# Designing a minibinder for an arginine-rich patch on an acetyltransferase

An arginine, with its long stem and positively charged tip, juts from a helix of our target, an archaeal GNAT family N-acetyltransferase. More arginines, small alanines and a glutamate lie nearby.

Target sequence: MSLAIEPARDELALVRRLLAANGLPHADVHDKPQAFHLIHRADELVGAAGLEIHDPHALLRSLVFRPRHRGHGHGTEICRRLERRAQTQDVQTMYLLTTTAAGFFRQRGYEVIKRTAAPAAIQRTSEFSKLCPASATCMAKPLDSSSTNRGR

Starting binder, 90 residues: PFDFRVLFDDGKTKAAGRELRRYLKGKSDEELQAIWDEQMRRIGPLLTPEDADDLYEFVMALARMPDSEIEQLVGELERFMKRVRRRLAQ

Folding the sequences together gives this model.
Amino acid sequence: MSLAIEPARDELALVRRLLAANGLPHADVHDKPQAFHLIHRADELVGAAGLEIHDPHALLRSLVFRPRHRGHGHGTEICRRLERRAQTQDVQTMYLLTTTAAGFFRQRGYEVIKRTAAPAAIQRTSEFSKLCPASATCMAKPLDSSSTNRGR
Amino acid sequence: PFDFRVLFDDGKTKAAGRELRRYLKGKSDEELQAIWDEQMRRIGPLLTPEDADDLYEFVMALARMPDSEIEQLVGELERFMKRVRRRLAQ
Repeated sequence: MSLAIEPARDELALVRRLLAANGLPHADVHDKPQAFHLIHRADELVGAAGLEIHDPHALLRSLVFRPRHRGHGHGTEICRRLERRAQTQDVQTMYLLTTTAAGFFRQRGYEVIKRTAAPAAIQRTSEFSKLCPASATCMAKPLDSSSTNRGR
Repeated sequence: PFDFRVLFDDGKTKAAGRELRRYLKGKSDEELQAIWDEQMRRIGPLLTPEDADDLYEFVMALARMPDSEIEQLVGELERFMKRVRRRLAQ
């Protein structure tokens, strides 16, 4: 059964609780209702993810899975699908902060950068400016390398 | 030590949730996990896998959310436990 990624809509309280339970920033969830998604498999809640569009950039945040649903390759699949979603909105680069998953994201093609090298719009997000600890690693990945050609 | 079975007592869930918050607050992640694992030996058989996932998140959120959010969380826990009790009565 494939994963469904859908906007959280009226279930932002559930997103907030799930993030809090996993020690993730959650104070701004209700301020950004369009950014948060719930992930289901056969109607069972598997996790959540956030994608903030700051054209031509995006911020991947709050990627979390329930313990029973970890270790099944879901993180890789959700990253791939969110990156494609960002590409369809002409996003050129995806950014994120992580304290514990830099190796996972490096295998996904993300590279470590300084926080100050991120675009100003990304630096001003709540995640970068207020919510994540200063020790979190900033990573970036160029998107659209396969769909871009000079005549298109 | 806190006994999670008190959460299942009809009419007592909110008070039990507040007491559970007091018991969990300030504990390390390792301590919280040990408490959960021990309690699940007792209450795990009463829960579907999905209910256990939900309860885990309530427990960890009770430990981690700021004081200002606890009353809302306790209200959500009460509604959840009403659903659990209905399933157990079937």

Every structure and binding effect here is a computed prediction, not a measurement. Each variant is compared with the baseline, the best design so far. Mutations are always in the binder.

## Facing the target's alanines

Is this binder improved by Arg64Trp? Arg64 hydrogen-bonds to the backbone of target Ala21. It appears not; predicted binding worsens. No reliable pose emerges, perhaps because tryptophan's rigid ring cannot reproduce that bond.

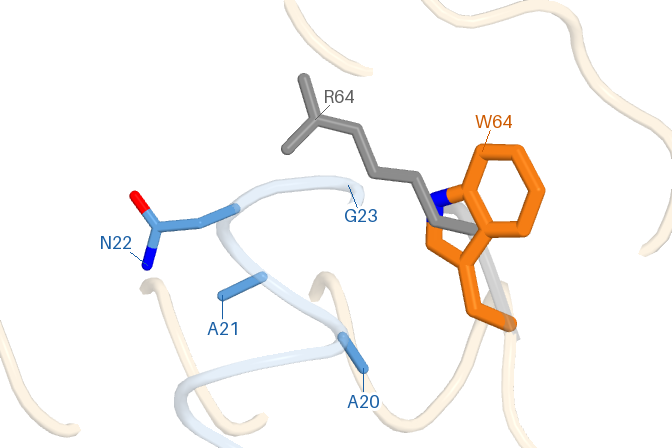
Arg64Trp near target Ala20, Ala21 and Asn22, with the old side chain gray, the new one orange and target residues blue. These views use one predicted model apiece and draw its polar contacts as dashes; the text goes by what most predictions agree on, which may be fewer bonds.

Ala61 grazes target Arg17 and Ala21. Would skipping Ala61Lys mean missing a better binder? No, predicted binding declines sharply. The binder's placement becomes uncertain, and lysine probably brings too much bulk and positive charge close to Arg17.

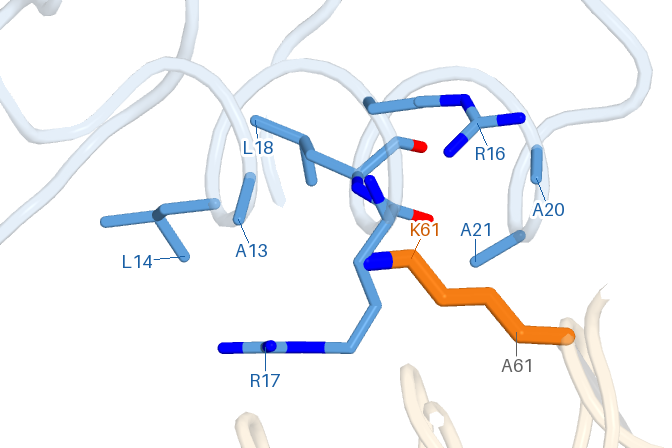
Ala61Lys, laid onto the baseline pose, near target Arg17 and Ala21.

## Around the target's arginines

What would you expect from Pro49Ala with Glu57Met? Pro49 rests against target Arg68, while Glu57 contacts target Leu18 and Ala21 and forms a salt bridge with Arg66. Expect weaker binding, likely. Ala49 only brushes Arg68, and Met57 keeps the packing but loses the bridge. Either loss could matter.

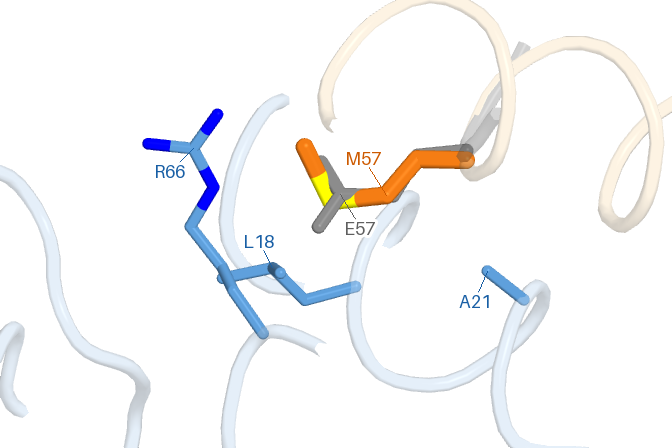
Glu57Met beside target Leu18, Ala21 and Arg66.

Glu50 lies against the like-charged target Glu44, and Glu69 bridges to target Arg16. With Glu50Lys and Glu69Asp, is binding tightened or loosened? Loosened, by the look of the prediction. Lysine ought to suit Glu44, but with no dependable pose, neither mutation can be singled out.

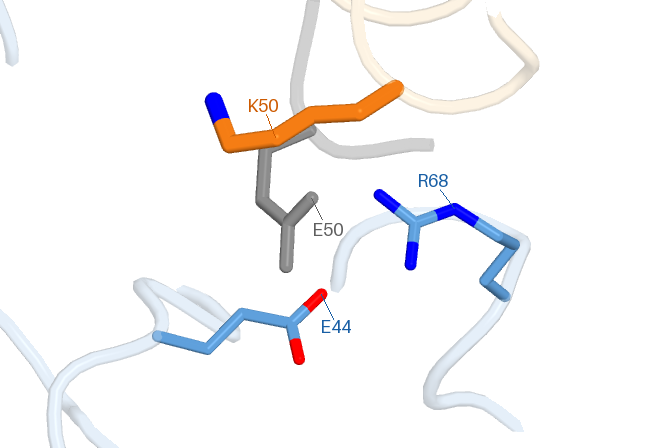
Glu50Lys near target Glu44 and Arg68.

If Glu57Asp and Gln72Glu were made, would binding suffer? Glu57 bridges to target Arg66, and Gln72 skims target Arg16. No, predicted binding improves greatly, and this becomes the baseline.

The shorter Asp57 gives up Leu18 but keeps Ala21 and the bridge, while Glu72 adds a bridge to Arg16. Binder Tyr56 now meets target Pro67, and binder Glu69 hydrogen-bonds to target His26, though binder Pro49 eases off Arg68. Better charge pairing plausibly helps, but the two mutations share the credit.

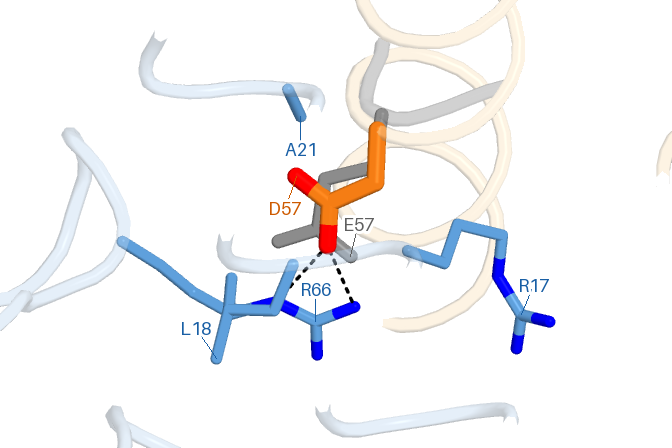
Glu57Asp among target Leu18, Ala21 and Arg66.

Do Glu50Pro and Glu69Arg compromise recognition? Glu50 adjoins target Glu44, and Glu69 holds target His26. Yes, modelled recognition suffers. Pro50 makes only faint contact, and Arg69 trades the hydrogen bond for a place beside Arg16, which loses its bridge to binder Glu76. Repulsion between the arginines may contribute.

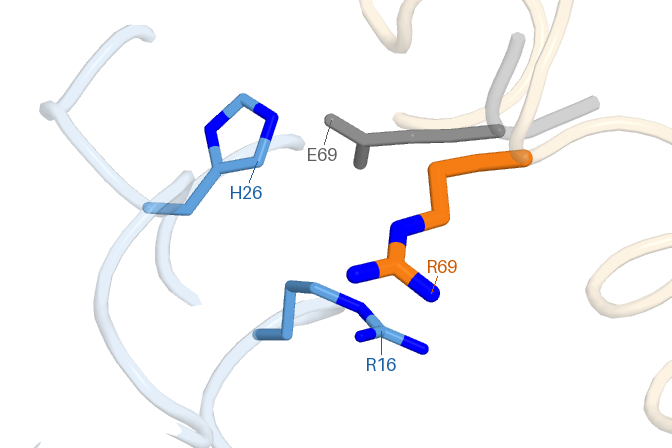
Glu69Arg near target Arg16 and His26.

## The binder's last helix and the loop before it

Is the binder improved by Lys82Arg, at a position with no lasting target contact? It appears not; predicted binding is about the same. Arg82 also stays clear of the target, and although binder Asp53 gains packing against target Arg68, the baseline stands.

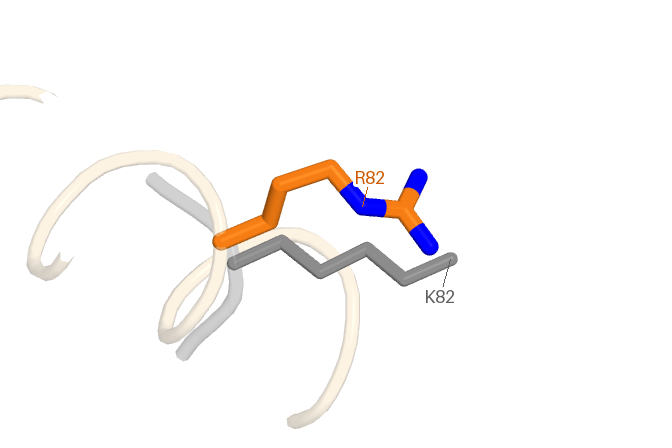
Lys82Arg, with no target residue close enough to draw.

Met65 nestles against target Arg16, Ala20 and His26. Would passing over Met65Leu cost us a better binder? No, computed binding falls steeply. Leucine loses Arg16, and binder Glu69 loses its bond to His26. Methionine's longer, unbranched chain seems to fit where an equally greasy, branched one does not.

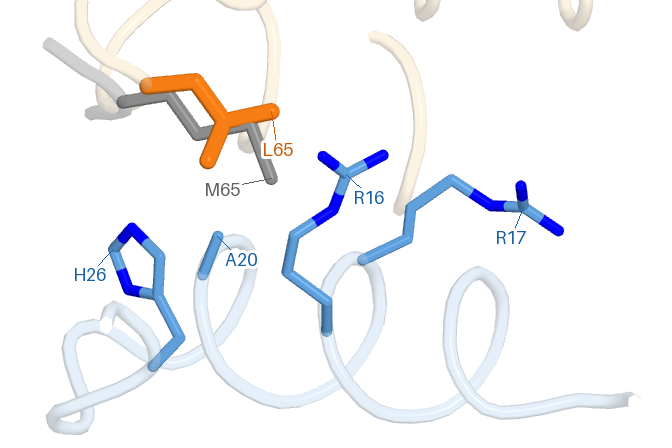
Met65Leu among target Arg16, Ala20 and His26.

## Along the central binding helix

What should we expect from Met40Ala with Pro49Arg? Met40 has no stable target contact, and Pro49 now just grazes target Arg68. Expect stronger binding, probably, so both are carried forward. Ala40 remains off the interface, Arg49 lies against Arg68 despite their shared charge, and binder Glu50 leaves target Glu44. The added packing may help, though an indirect effect of Ala40 is possible.

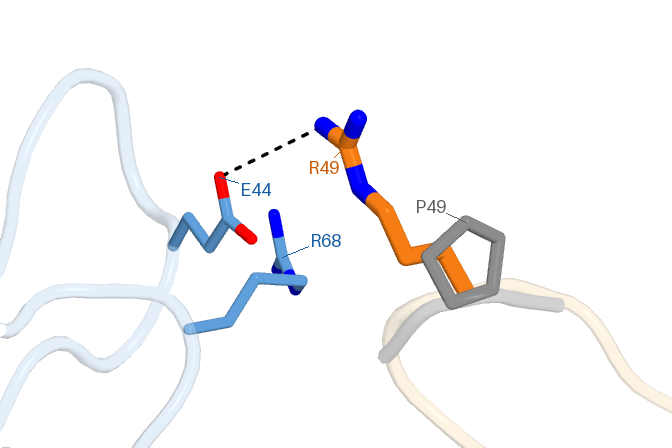
Pro49Arg near target Glu44 and Arg68.

Asp57 bridges to target Arg66, and Glu72 to target Arg16. Do Asp57Gln and Glu72Lys tighten or loosen binding? They loosen it greatly in the model. The binder shifts: Gln57 contacts target Ala21 and Pro67 and hydrogen-bonds to Asn22, while Lys72 merely brushes target Ala13. The new contacts apparently cannot repay the loss of both bridges and of Arg49's packing.

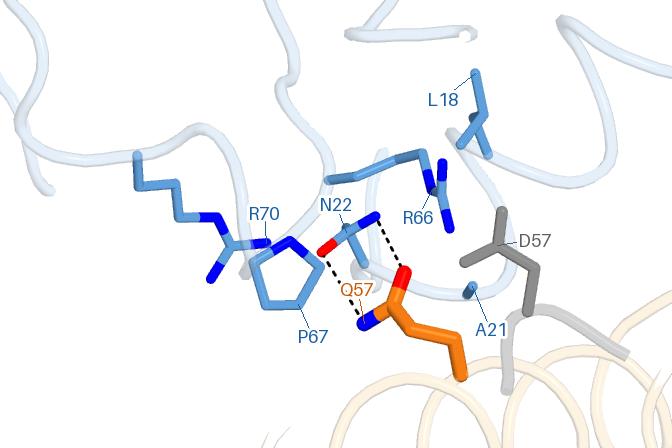
Asp57Gln near target Ala21, Asn22, Arg66 and Pro67.

Would binding suffer from Glu50Met, given that Glu50 now has no consistent partner? No, it is predicted to improve, making this the baseline. Met50 packs against target Glu44. An uncharged, flexible chain can presumably settle there without the repulsion another glutamate feels.

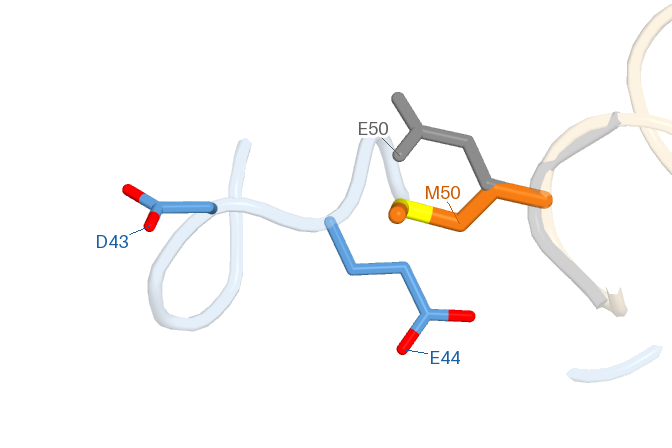
Glu50Met beside target Asp43 and Glu44.

Do Ala61Trp and Arg64Asn compromise recognition? Ala61 lightly touches target Arg17, Ala20 and Ala21, and Arg64 bonds to Ala21's backbone. Yes, predicted recognition is badly compromised. No convincing pose is found. Tryptophan may crowd the target helix and asparagine may fall short of it, consistent with the earlier variants at these positions.

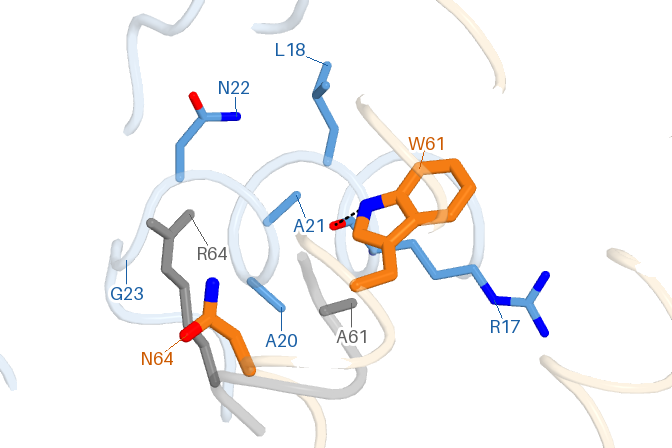
Arg64Asn and Ala61Trp near target Arg17, Ala20 and Ala21.

Is the binder improved by Tyr23Leu with Arg49Pro? Tyr23 has no regular target contact, whereas Arg49 packs against target Arg68 and now bridges to Glu44. It appears not; predicted binding is far worse. Pro49 loses the bridge and scarcely reaches Arg68. That could explain the drop, though Leu23, still away from the target, might disturb the binder's fold.

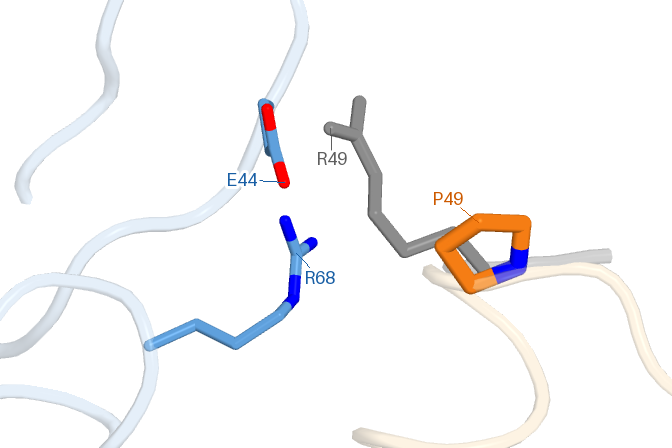
Arg49Pro near target Glu44 and Arg68.

Tyr56 leans on target Pro67, and Phe58 on target Arg17. Would omitting Tyr56Arg with Phe58Lys mean missing a better binder? No, modelled binding declines severely. The pose is unresolved, plausibly because two packing rings give way to positive charges on an already positive surface.

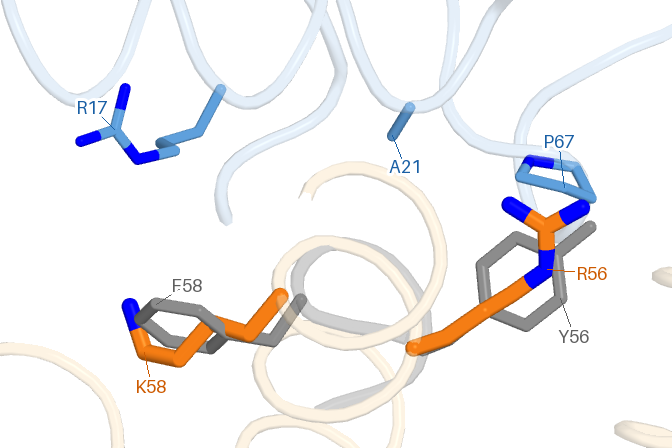
Tyr56Arg and Phe58Lys near target Arg17, Ala21 and Pro67.

What would you expect from Phe58Met alone, replacing the ring against target Arg17? Expect much weaker binding, the model says. Methionine still touches Arg17, but binder Met50 loses target Glu44 and binder Asp53 stops packing against target Arg66. The flat ring may both suit arginine better and steady the binder's helix.

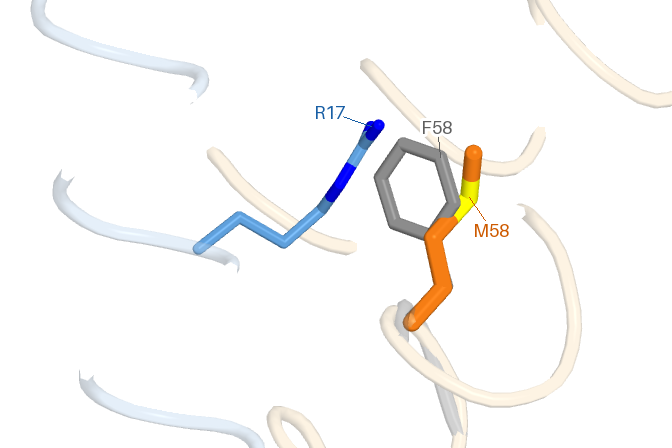
Phe58Met against target Arg17.

Asp53 packs against target Arg66 and bridges to Arg68, close to the like-charged Glu44. Does Asp53Pro tighten or loosen binding? It loosens it, as computed. Proline keeps the Arg66 contact but loses the bridge, and binder Arg49 and Met50 lose their packing. Beyond removing a charge, it may distort the helix.

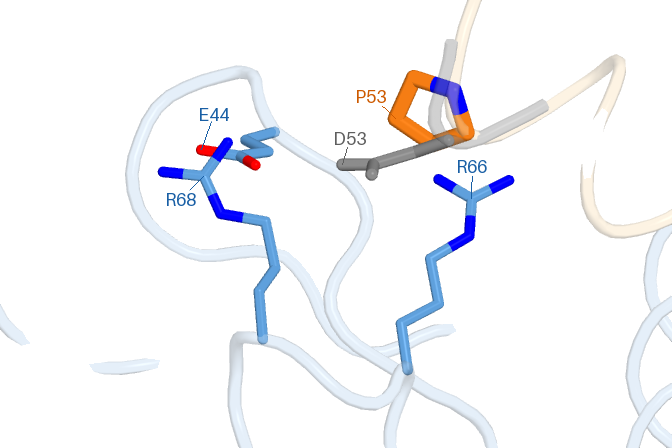
Asp53Pro among target Glu44, Arg66 and Arg68.

If Asp53Trp and Glu76Gln were made, would binding suffer? Asp53 bridges to target Arg68, and Glu76 to target Arg16 and Arg17. Yes, predicted binding suffers heavily. No trustworthy pose remains. Losing both acids is a likely cause, perhaps compounded by tryptophan's bulk.

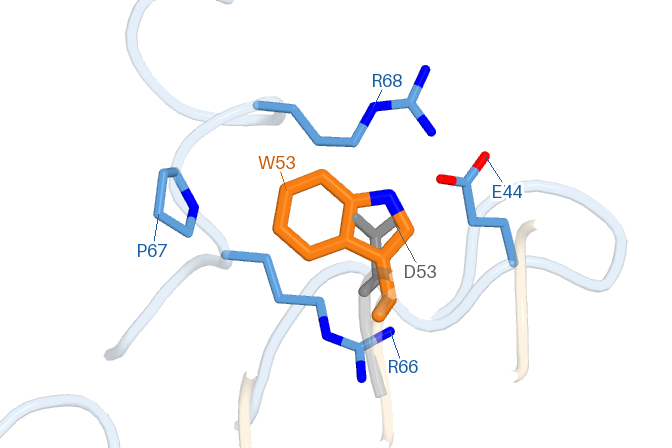
Asp53Trp near target Glu44, Arg66, Pro67 and Arg68.

Does Met60Glu compromise recognition, given that Met60 covers target Ala21? Yes, severely, according to the prediction. The binder has no clear placement. Alanine's methyl group offers a charge nothing to pair with, which may be why an acid is unwelcome here despite the target's many arginines.

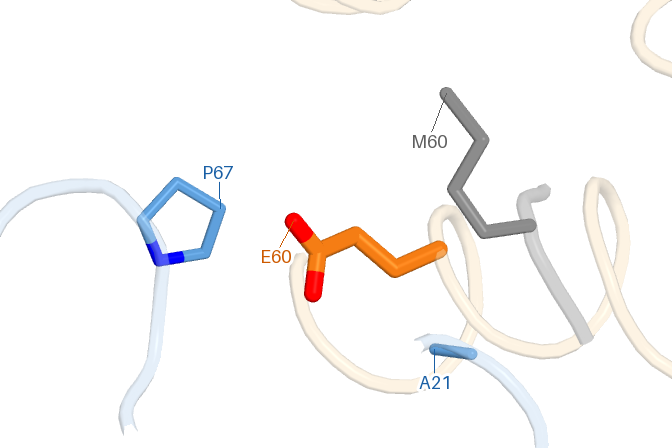
Met60Glu near target Ala21 and Pro67.

## What this target wants

The best design carries Met40Ala, Pro49Arg, Glu50Met, Glu57Asp and Gln72Glu. It is predicted to bind far better than the start, with a confidently modelled interface.

Its sequence is: PFDFRVLFDDGKTKAAGRELRRYLKGKSDEELQAIWDEQARRIGPLLTRMDADDLYDFVMALARMPDSEIEELVGELERFMKRVRRRLAQ

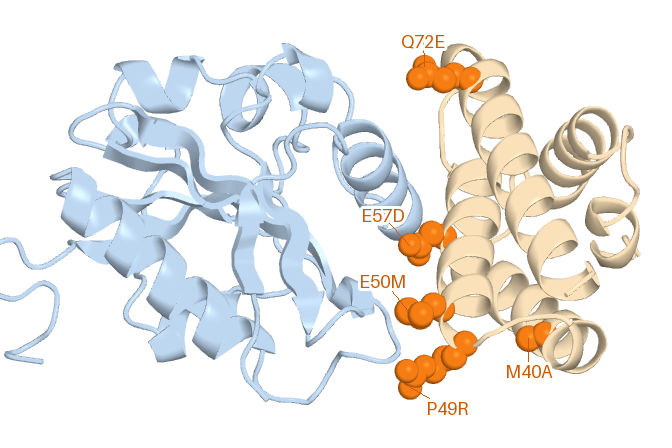
The final complex, with the target pale blue, the binder pale orange and side chains that differ from the start as orange spheres.

The predictions favor acids facing the target's arginines: binder Asp53 for Arg68, Asp54 and Asp57 for Arg66, Glu69 and Glu72 for Arg16, and Glu76 for both Arg16 and Arg17. Near the target's Glu44 they prefer an uncharged methionine at binder position 50 and, apparently, arginine at 49.

Between the charges, shape seems to matter. The favored binder has Phe58 against target Arg17, joined by the untested Leu73, and Tyr56 against target Pro67. Its Met60 covers target Ala21, its Met65 fits among target Arg16, Ala20 and His26, its Ala61 stays small, and its Arg64 reaches the target's backbone.

The predictions discourage bulk at binder position 61, an acid at 60, proline at 53, and even mild hydrophobic swaps at 58 and 65. Neutralizing or reversing the acids that pair with arginines also looks costly, though most of that evidence comes from paired mutations.